# Designing a minibinder for a putative pterin-4-alpha-carbinolamine dehydratase

The target is a putative pterin-4-alpha-carbinolamine dehydratase from Chlorobiaceae.

Target sequence: MSGCRGAIFFHLLMYCGMKKCTDEEIVSRLPHIAGWEVVRPEGVGRLFRVFAFDDFSGAVAFCVQVAMLAEKADHHPMMVVEWGSVQVSWWSHELKGVSEKDFEMAEATSALYDS

Starting binder sequence: NEEEEKLKRILRIAKLLQRLFLAIASSRGGGESVTVNVTVTFNGKTYTMSETKKTKSKKKESYPQQVIIRDDDGKWKIRINVSN

Predicted structure:
């Protein structure tokens, strides 16, 4: 019967990976994602960064790339695209805050920009 | 005129983006439908387009607003909302 306990434990671990980060966890993790900051519209923490571009075409192209990344991860940001910039916000709306998934997505977004 | 030509370009971009976001959102497995609503605001006037496609994924997350594309002086805006 140990196999049944293992399967139940595995399922619980998958759900526990979806936790809202404490303010302390955010402060400790934020330095590892350069250029990102925390903003709290309506009291809800979000990871926020503005990405710079030379023109509108580059900004739109980046927005599309982030949208494809988001769809593969089944986790989606808010983006505002303007001439020469893209604002990206990551948060977990079910948790009303920032989760580890949001830090992962922020890292992937930065890696996309740097590539 | 210049304003009319600019509007035509913005509407073409909006339609392209609508089809692109539909393709992206519908690419995963499953049987749910996805609707992409695109709203273009240009000089205070609003133009709306909506398309629905069967998705390849089941999602719990709401898409009330995903992407806003706008100019610096607020004369035009493309808002893309994906919903299921």
């Amino acid at each position: 019967m140990s196999g049944c306990r293992g399967a139940i434990f595995f399922h619980l671990l998958m759900y526990c990976g979806m936790k809202k980060c404490t303010d302390e966890e955010i402060v400790s993790r934020l330095p590892h994602i350069a250029g990102w900051e925390v903003v709290r519209p309506e009291g809800v923490g979000r990871l926020f960064r503005v990405f710079a571009f030379d023109d509108f075409s580059g900004a739109v192209a980046f927005c599309v790339q982030v949208a494809m990344l988001a769809e593969k991860a089944d986790h989606h940001p808010m983006m505002v695209v303007e001439w020469g910039s893209v604002q990206v916000s990551w948060w977990s709306h079910e948790l009303k805050g920032v989760s580890e998934k949001d830090f992962e997505m922020a890292e992937a977004t930065s890696a996309l920009y740097d590539s | 005129n210049e304003e009319e030509e600019k509007l035509k370009r913005i509407l073409r971009i909006a339609k392209l983006l609508q089809r692109l976001f539909l393709a992206i959102a519908s690419s995963r497995g499953g049987g749910e439908s996805v609707t992409v609503n695109v709203t273009v605001t240009f000089n205070g006037k609003t133009y709306t387009m909506s398309e629905t496609k069967k998705t390849k994924s089941k999602k719990k997350e709401s898409y009330p607003q995903q992407v806003i594309i706008r100019d610096d002086d607020g004369k035009w805006k493309i808002r893309i909302n994906v919903s299921n």

All structures here are modeled, and every effect on binding is a prediction that no experiment has tested.

## The binder's third strand and flanking loops

Taken on its own, p.Asp72Lys appears to strongly favor binding in the model. Asp72, in a binder loop, sits close to the target's Glu82, putting two negative charges side by side. Lys72 rests against that glutamate instead, so the gain probably comes from replacing repulsion with a complementary charge. This variant becomes the working design, the basis for further changes.

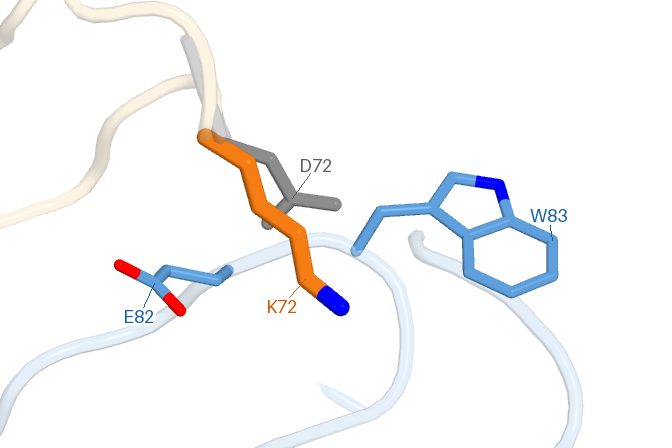
The p.Asp72Lys change near target Glu82 and Trp83, with the old side chain in gray, the new one in orange and target residues in blue. Here and below, any dashes link polar atoms that lie close in one sampled model; the discussion ignores those that don't recur across predictions.

If p.Glu61Arg and p.Ile69Val go ahead, the working design is predicted to be outperformed. The binder's loop residue 61 trades a hydrogen bond to target His75 for one to His76, and adds a salt bridge to target Glu71. On the binder's third strand, Val69 touches target Phe56 and Val81 just as isoleucine does. Binder Tyr63 and Val67 lose contact with target His76 and Cys63, respectively. The new charge pair is a plausible benefit, though this variant cannot separate the changes. Both are kept.

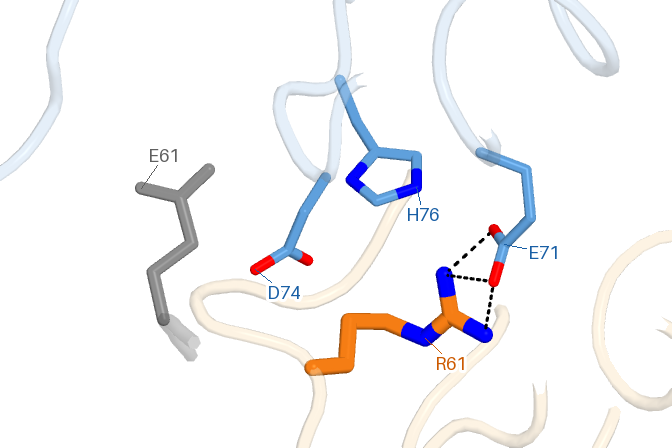
The p.Glu61Arg change near target Glu71, Asp74 and His76, with the old binder laid onto the new pose.

After p.Arg70Trp, the binder is expected to hold the target far more loosely than the working design does. Arg70, on the third strand, lies against target Val80 and forms a salt bridge with Glu82. Tryptophan preserves the packing and even hydrogen bonds to Glu82, but it has no charge, and binder Lys72 loses touch with that glutamate too. The charge pairing seems to matter, and Arg70 stays.

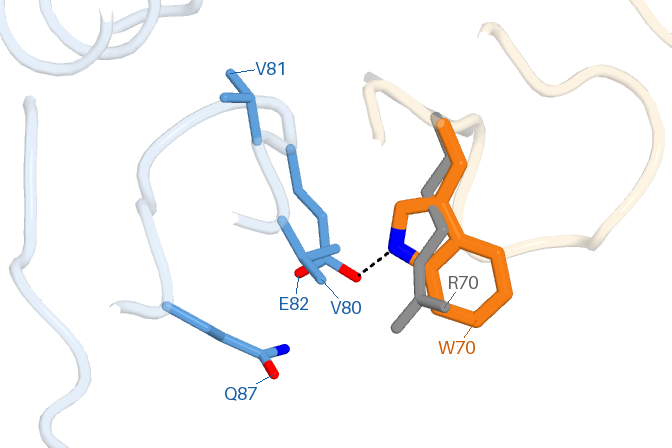
The p.Arg70Trp change beside target Val80, Val81, Glu82 and Gln87.

## The helix face and the strand edge

Taken together, p.Ile13Leu and p.Leu20Ile appear to favor binding in the model. Both lie in the binder's first helix. Ile13 only grazes target Phe56, whereas Leu13 settles against it, and either side chain at position 20 meets target Val64. These swaps move a branch point without altering size, which suggests a better hydrophobic fit, though neither can take sole credit. Both join the working design.

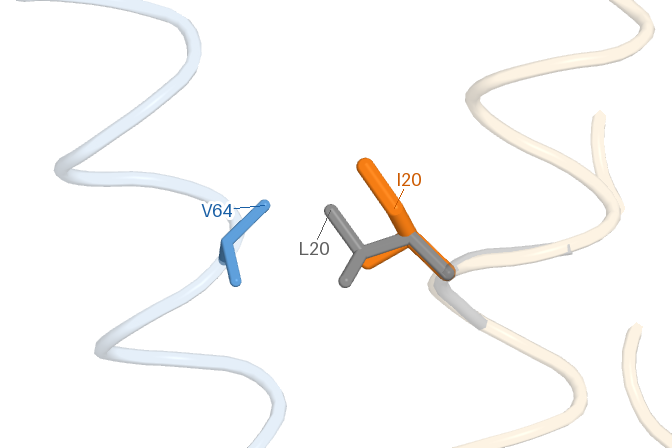
The p.Leu20Ile change next to target Val64.

If p.Gln65Ile goes ahead, the working design is expected to remain the better binder. Both side chains at this third-strand position lean on target His76. Elsewhere, binder Lys72 gains a hydrogen bond to the backbone of target Trp83, while binder Arg28 and Tyr63 lose their packing against target Glu71 and Glu94, respectively. Those losses may outweigh the gain, and Gln65 is retained.

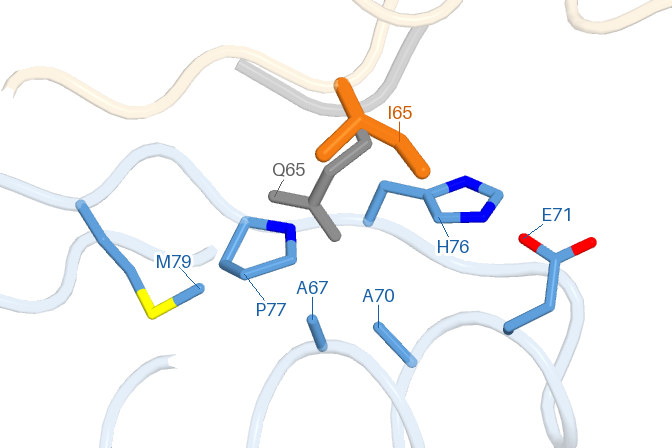
The p.Gln65Ile change among target residues including Glu71, His76, Pro77 and Met79.

After p.Ile24Leu and p.Arg70Ile, the binder's predicted grip is much looser than the working design's. In the helix, Leu24 still meets target Ala67 and Met68 but no longer Glu71, and binder Ile20 comes off target Val64. On the strand, Ile70 cannot form a salt bridge, and both it and binder Lys72 are out of contact with target Glu82. Either region could account for the drop, and neither change is kept.

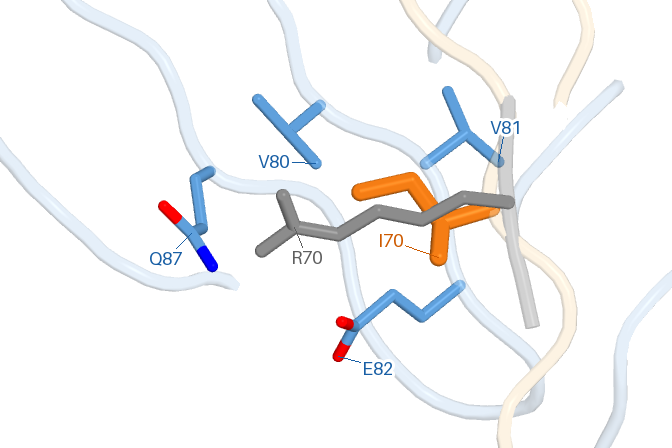
The p.Arg70Ile change with target Val80, Val81, Glu82 and Gln87.

As a pair, p.Arg61Asn and p.Gln66Val are predicted to strongly disfavor binding. In the working design, loop residue Arg61 pairs with target Glu71, and strand residue Gln66 makes a backbone hydrogen bond to target Met79. The variant cannot be placed reliably on the target, so its contacts are unknown. Losing the positive charge is one possible cause. The pair is set aside.

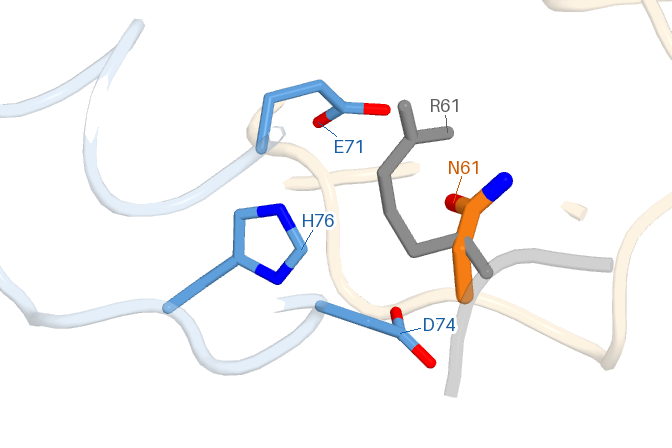
The p.Arg61Asn change near target Glu71, Asp74 and His76, with the variant laid onto the earlier design's pose.

## Across the binder's sheet and helix

With p.Met49Phe and p.Glu51Ala in place, the working design is expected to be roughly matched. Both positions lie on the binder's second strand and make no consistent contact with the target before or after, which probably explains why such different side chains matter so little. The changes are not carried forward.

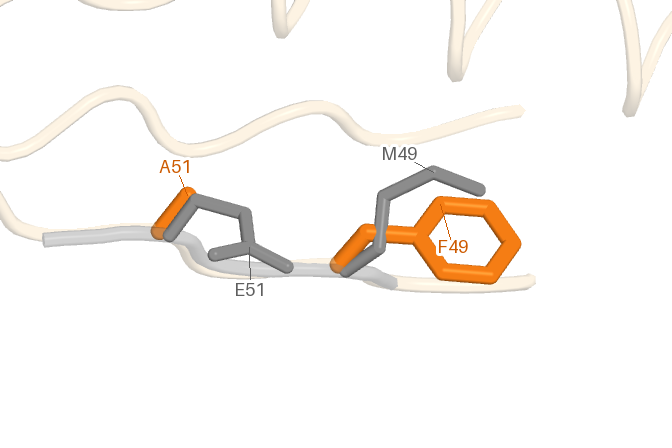
The p.Met49Phe and p.Glu51Ala changes, with no target residue close enough to draw.

After p.Ala25Leu and p.Arg70Asp, the binder is predicted to hold on far more weakly than the working design. No trustworthy bound arrangement emerges, so any explanation rests on the old contacts. Asp70 would put a negative charge where arginine pairs with target Glu82, and Leu25 would add bulk where the helix just brushes target Glu71. Both changes are dropped.

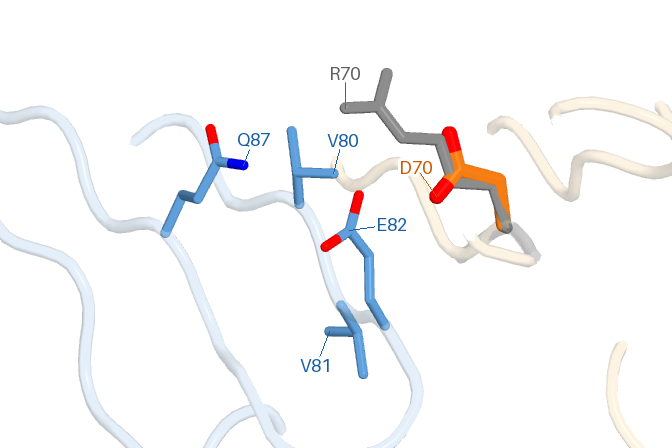
The p.Arg70Asp change alongside target Val80, Val81, Glu82 and Gln87.

Taken together, p.Gln65Tyr and p.Val67Leu appear to weaken modeled binding sharply. On the third strand, Tyr65 keeps glutamine's contact with target His76, while Leu67 keeps valine's contact with target Met79 and also reaches Cys63. The contacts do not explain the loss, a reminder that touching more of the target need not help. The working design stays as it is.

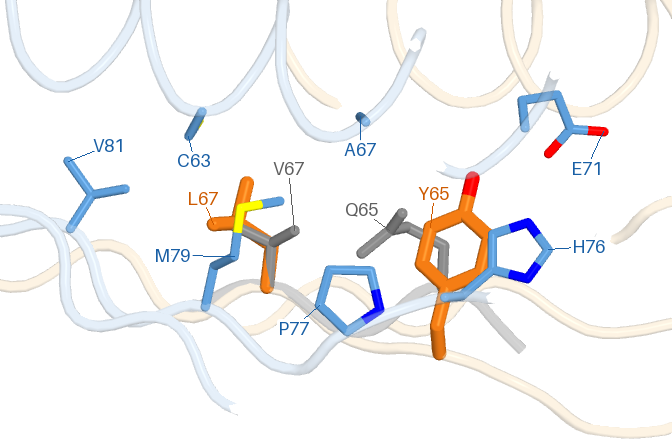
The p.Gln65Tyr and p.Val67Leu changes among target residues including Cys63, His76 and Met79.

If p.Phe21Val and p.Ala25Asn go ahead, the working design is predicted to be the better binder by far. Its Phe21 covers target Ala67, and its Ala25, a helical turn away, lightly touches target Glu71. The variant's position on the target is too uncertain to read. Valine may leave a gap where the aromatic ring sits, but the asparagine could also contribute. Neither is adopted.

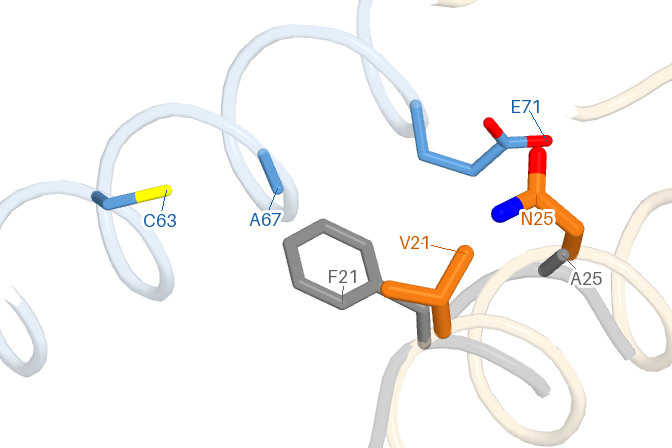
The p.Phe21Val and p.Ala25Asn changes near target Cys63, Ala67 and Glu71.

## In and around the paired strands

After p.Val69Ile, the binder is expected to hold the target about as tightly as the working design does. This restores the starting residue, and both side chains nestle against target Phe56 and Val81. Binder Lys72 adds a hydrogen bond to the backbone of target Trp83, with no evident benefit. The tie suggests that p.Glu61Arg drives the gain it shares with p.Ile69Val. Val69 remains.

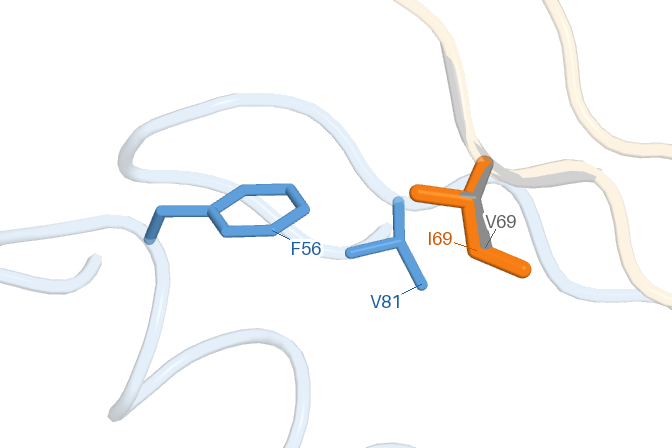
The p.Val69Ile change beside target Phe56 and Val81.

In combination, p.Val67Glu and p.Arg70Thr are predicted to disfavor binding heavily. The binder's third strand seems to slip along its partner. Glu67 makes backbone hydrogen bonds to target Met79 and Val81, binder Gln66 loses its bond to Met79, and Thr70 meets target Phe56 instead of Glu82. Binder Tyr63 also leaves target His93 and Glu94 for Glu71. A charge may be poorly tolerated where valine lies against the target's methionine, though the two changes are not separated here. Both are discarded.

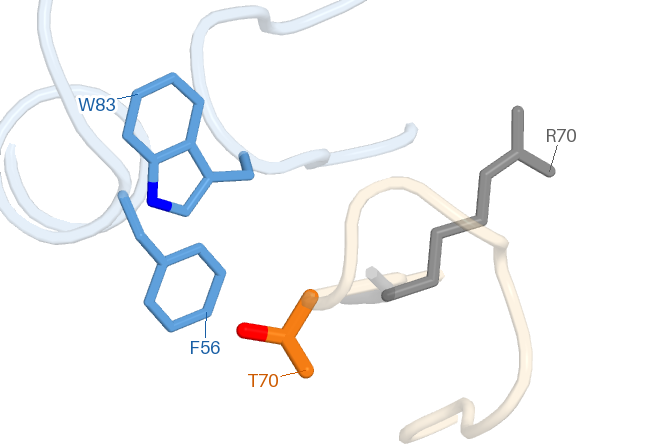
The p.Arg70Thr change near target Phe56 and Trp83, with the old binder laid onto the new pose.

If p.Arg61Lys and p.Arg70Thr are made, the working design is expected to remain the stronger binder. Lys61 is still positive, yet it gives up the salt bridge to target Glu71 and only skims Asp74. Thr70 keeps the backbone bond to target Val81 and touches Glu82 without a salt bridge, while binder Lys72 loses that contact. The missing charge pairs are a likely cost, and both arginines stay.

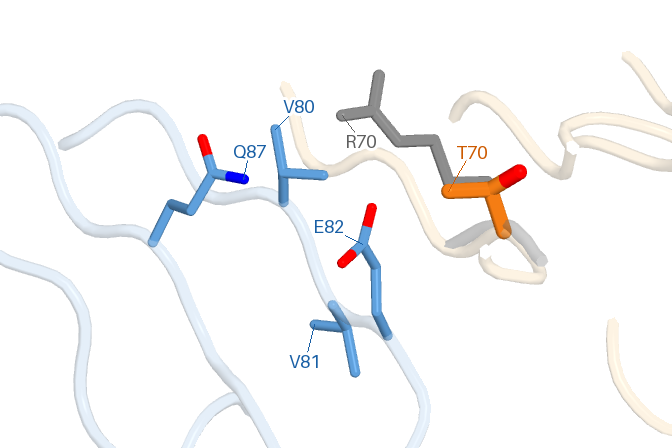
The p.Arg70Thr change beside target Val80, Val81, Glu82 and Gln87.

After p.Arg70His and p.Lys72His, the modeled hold on the target is looser than the working design's. His70 still lies against target Glu82 but forms no salt bridge, and His72 hardly reaches it. Binder Tyr63 also parts from target Glu94. Histidine is mostly uncharged at neutral pH, so it probably stands in poorly for these longer, positive side chains. The variant is not kept.

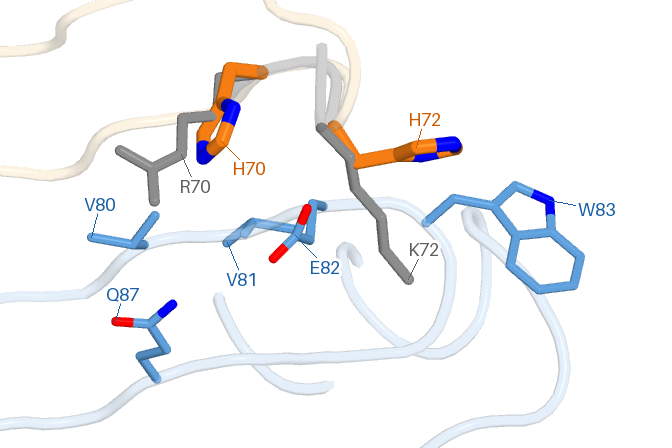
The p.Arg70His and p.Lys72His changes near target residues including Val80, Glu82 and Trp83.

Taken on its own, p.Lys60Val appears to be binding-neutral in the model. Lys60, in a binder loop, has only a glancing contact with target Asp74, and valine makes no lasting contact at all. A positive charge seems to add little unless it engages a partner closely. The working design keeps Lys60.

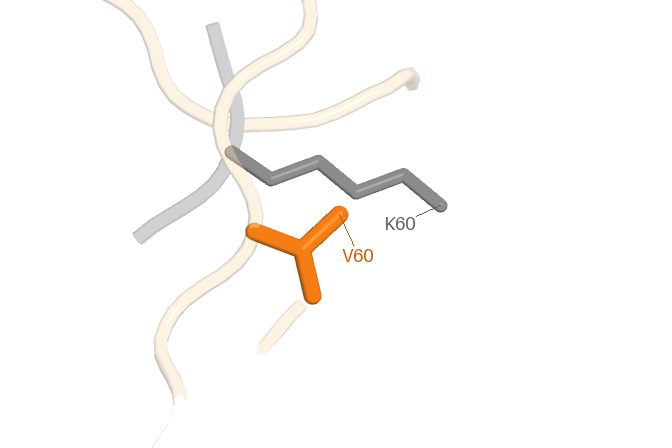
The p.Lys60Val change, with no target residue near enough to show.

If p.Gln66Met and p.Arg70His go ahead, the working design is predicted to be much the better binder. Met66 preserves the backbone bond to target Met79. His70 replaces the salt bridge to target Glu82 with a hydrogen bond, and binder Tyr63 loses target Glu94. The lost charge fits the other results at position 70, but the contacts do not show why this pair fares worse than the other His70 variant. Neither change is retained.

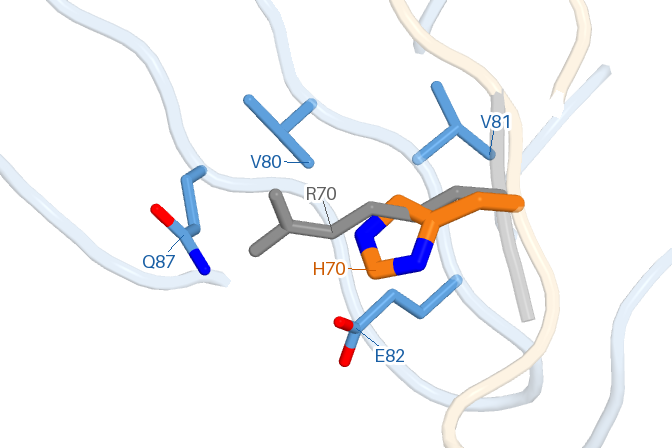
The p.Arg70His change with target Val80, Val81, Glu82 and Gln87.

## The whole interface

The best design of the series carries p.Ile13Leu, p.Leu20Ile, p.Glu61Arg, p.Ile69Val and p.Asp72Lys. Its interface is modeled with confidence, and it is predicted to bind far better than the starting design.

Final binder sequence: NEEEEKLKRILRLAKLLQRIFLAIASSRGGGESVTVNVTVTFNGKTYTMSETKKTKSKKKRSYPQQVIVRDKDGKWKIRINVSN

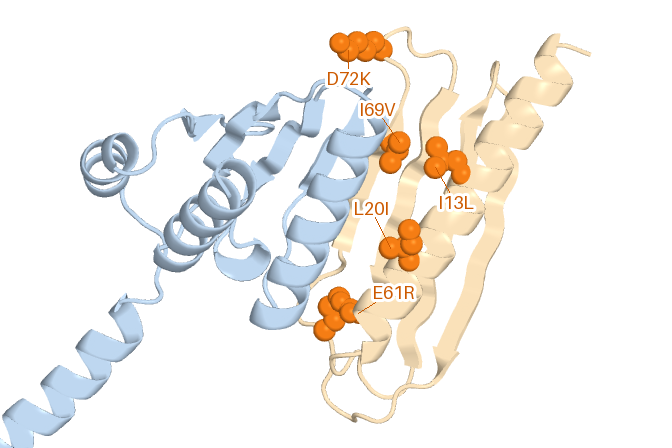
The final complex, with the target in pale blue, the binder in pale orange and side chains that differ from the start as orange spheres.

The predictions favor a binder that pairs a strand with the target's, using the backbone of binder Gln66, Ile68 and Arg70 to hydrogen bond with target Met79 and Val81. Hydrophobic side chains support that pairing, with Val67 against target Met79 and either valine or isoleucine at position 69 against target Phe56 and Val81. From the binder's helix, Leu13, Ile20, Phe21 and Ile24 cover target Phe56, Val64, Ala67 and Met68. Beside target His76, a polar glutamine at position 65 is preferred over isoleucine.

They also favor long, positive side chains at both ends of the strand: Arg61 for target Glu71, and Arg70 and Lys72 for target Glu82. Every variant that replaces Arg70 is predicted to bind worse, although only tryptophan is tried alone. Binder positions 49, 51 and 60 look tolerant. Above all, the predictions argue against placing an acidic residue beside target Glu82 or giving up the arginine salt bridges. More tentatively, since the evidence comes from paired changes, they discourage shrinking binder Phe21 or putting a charge or extra bulk at position 67.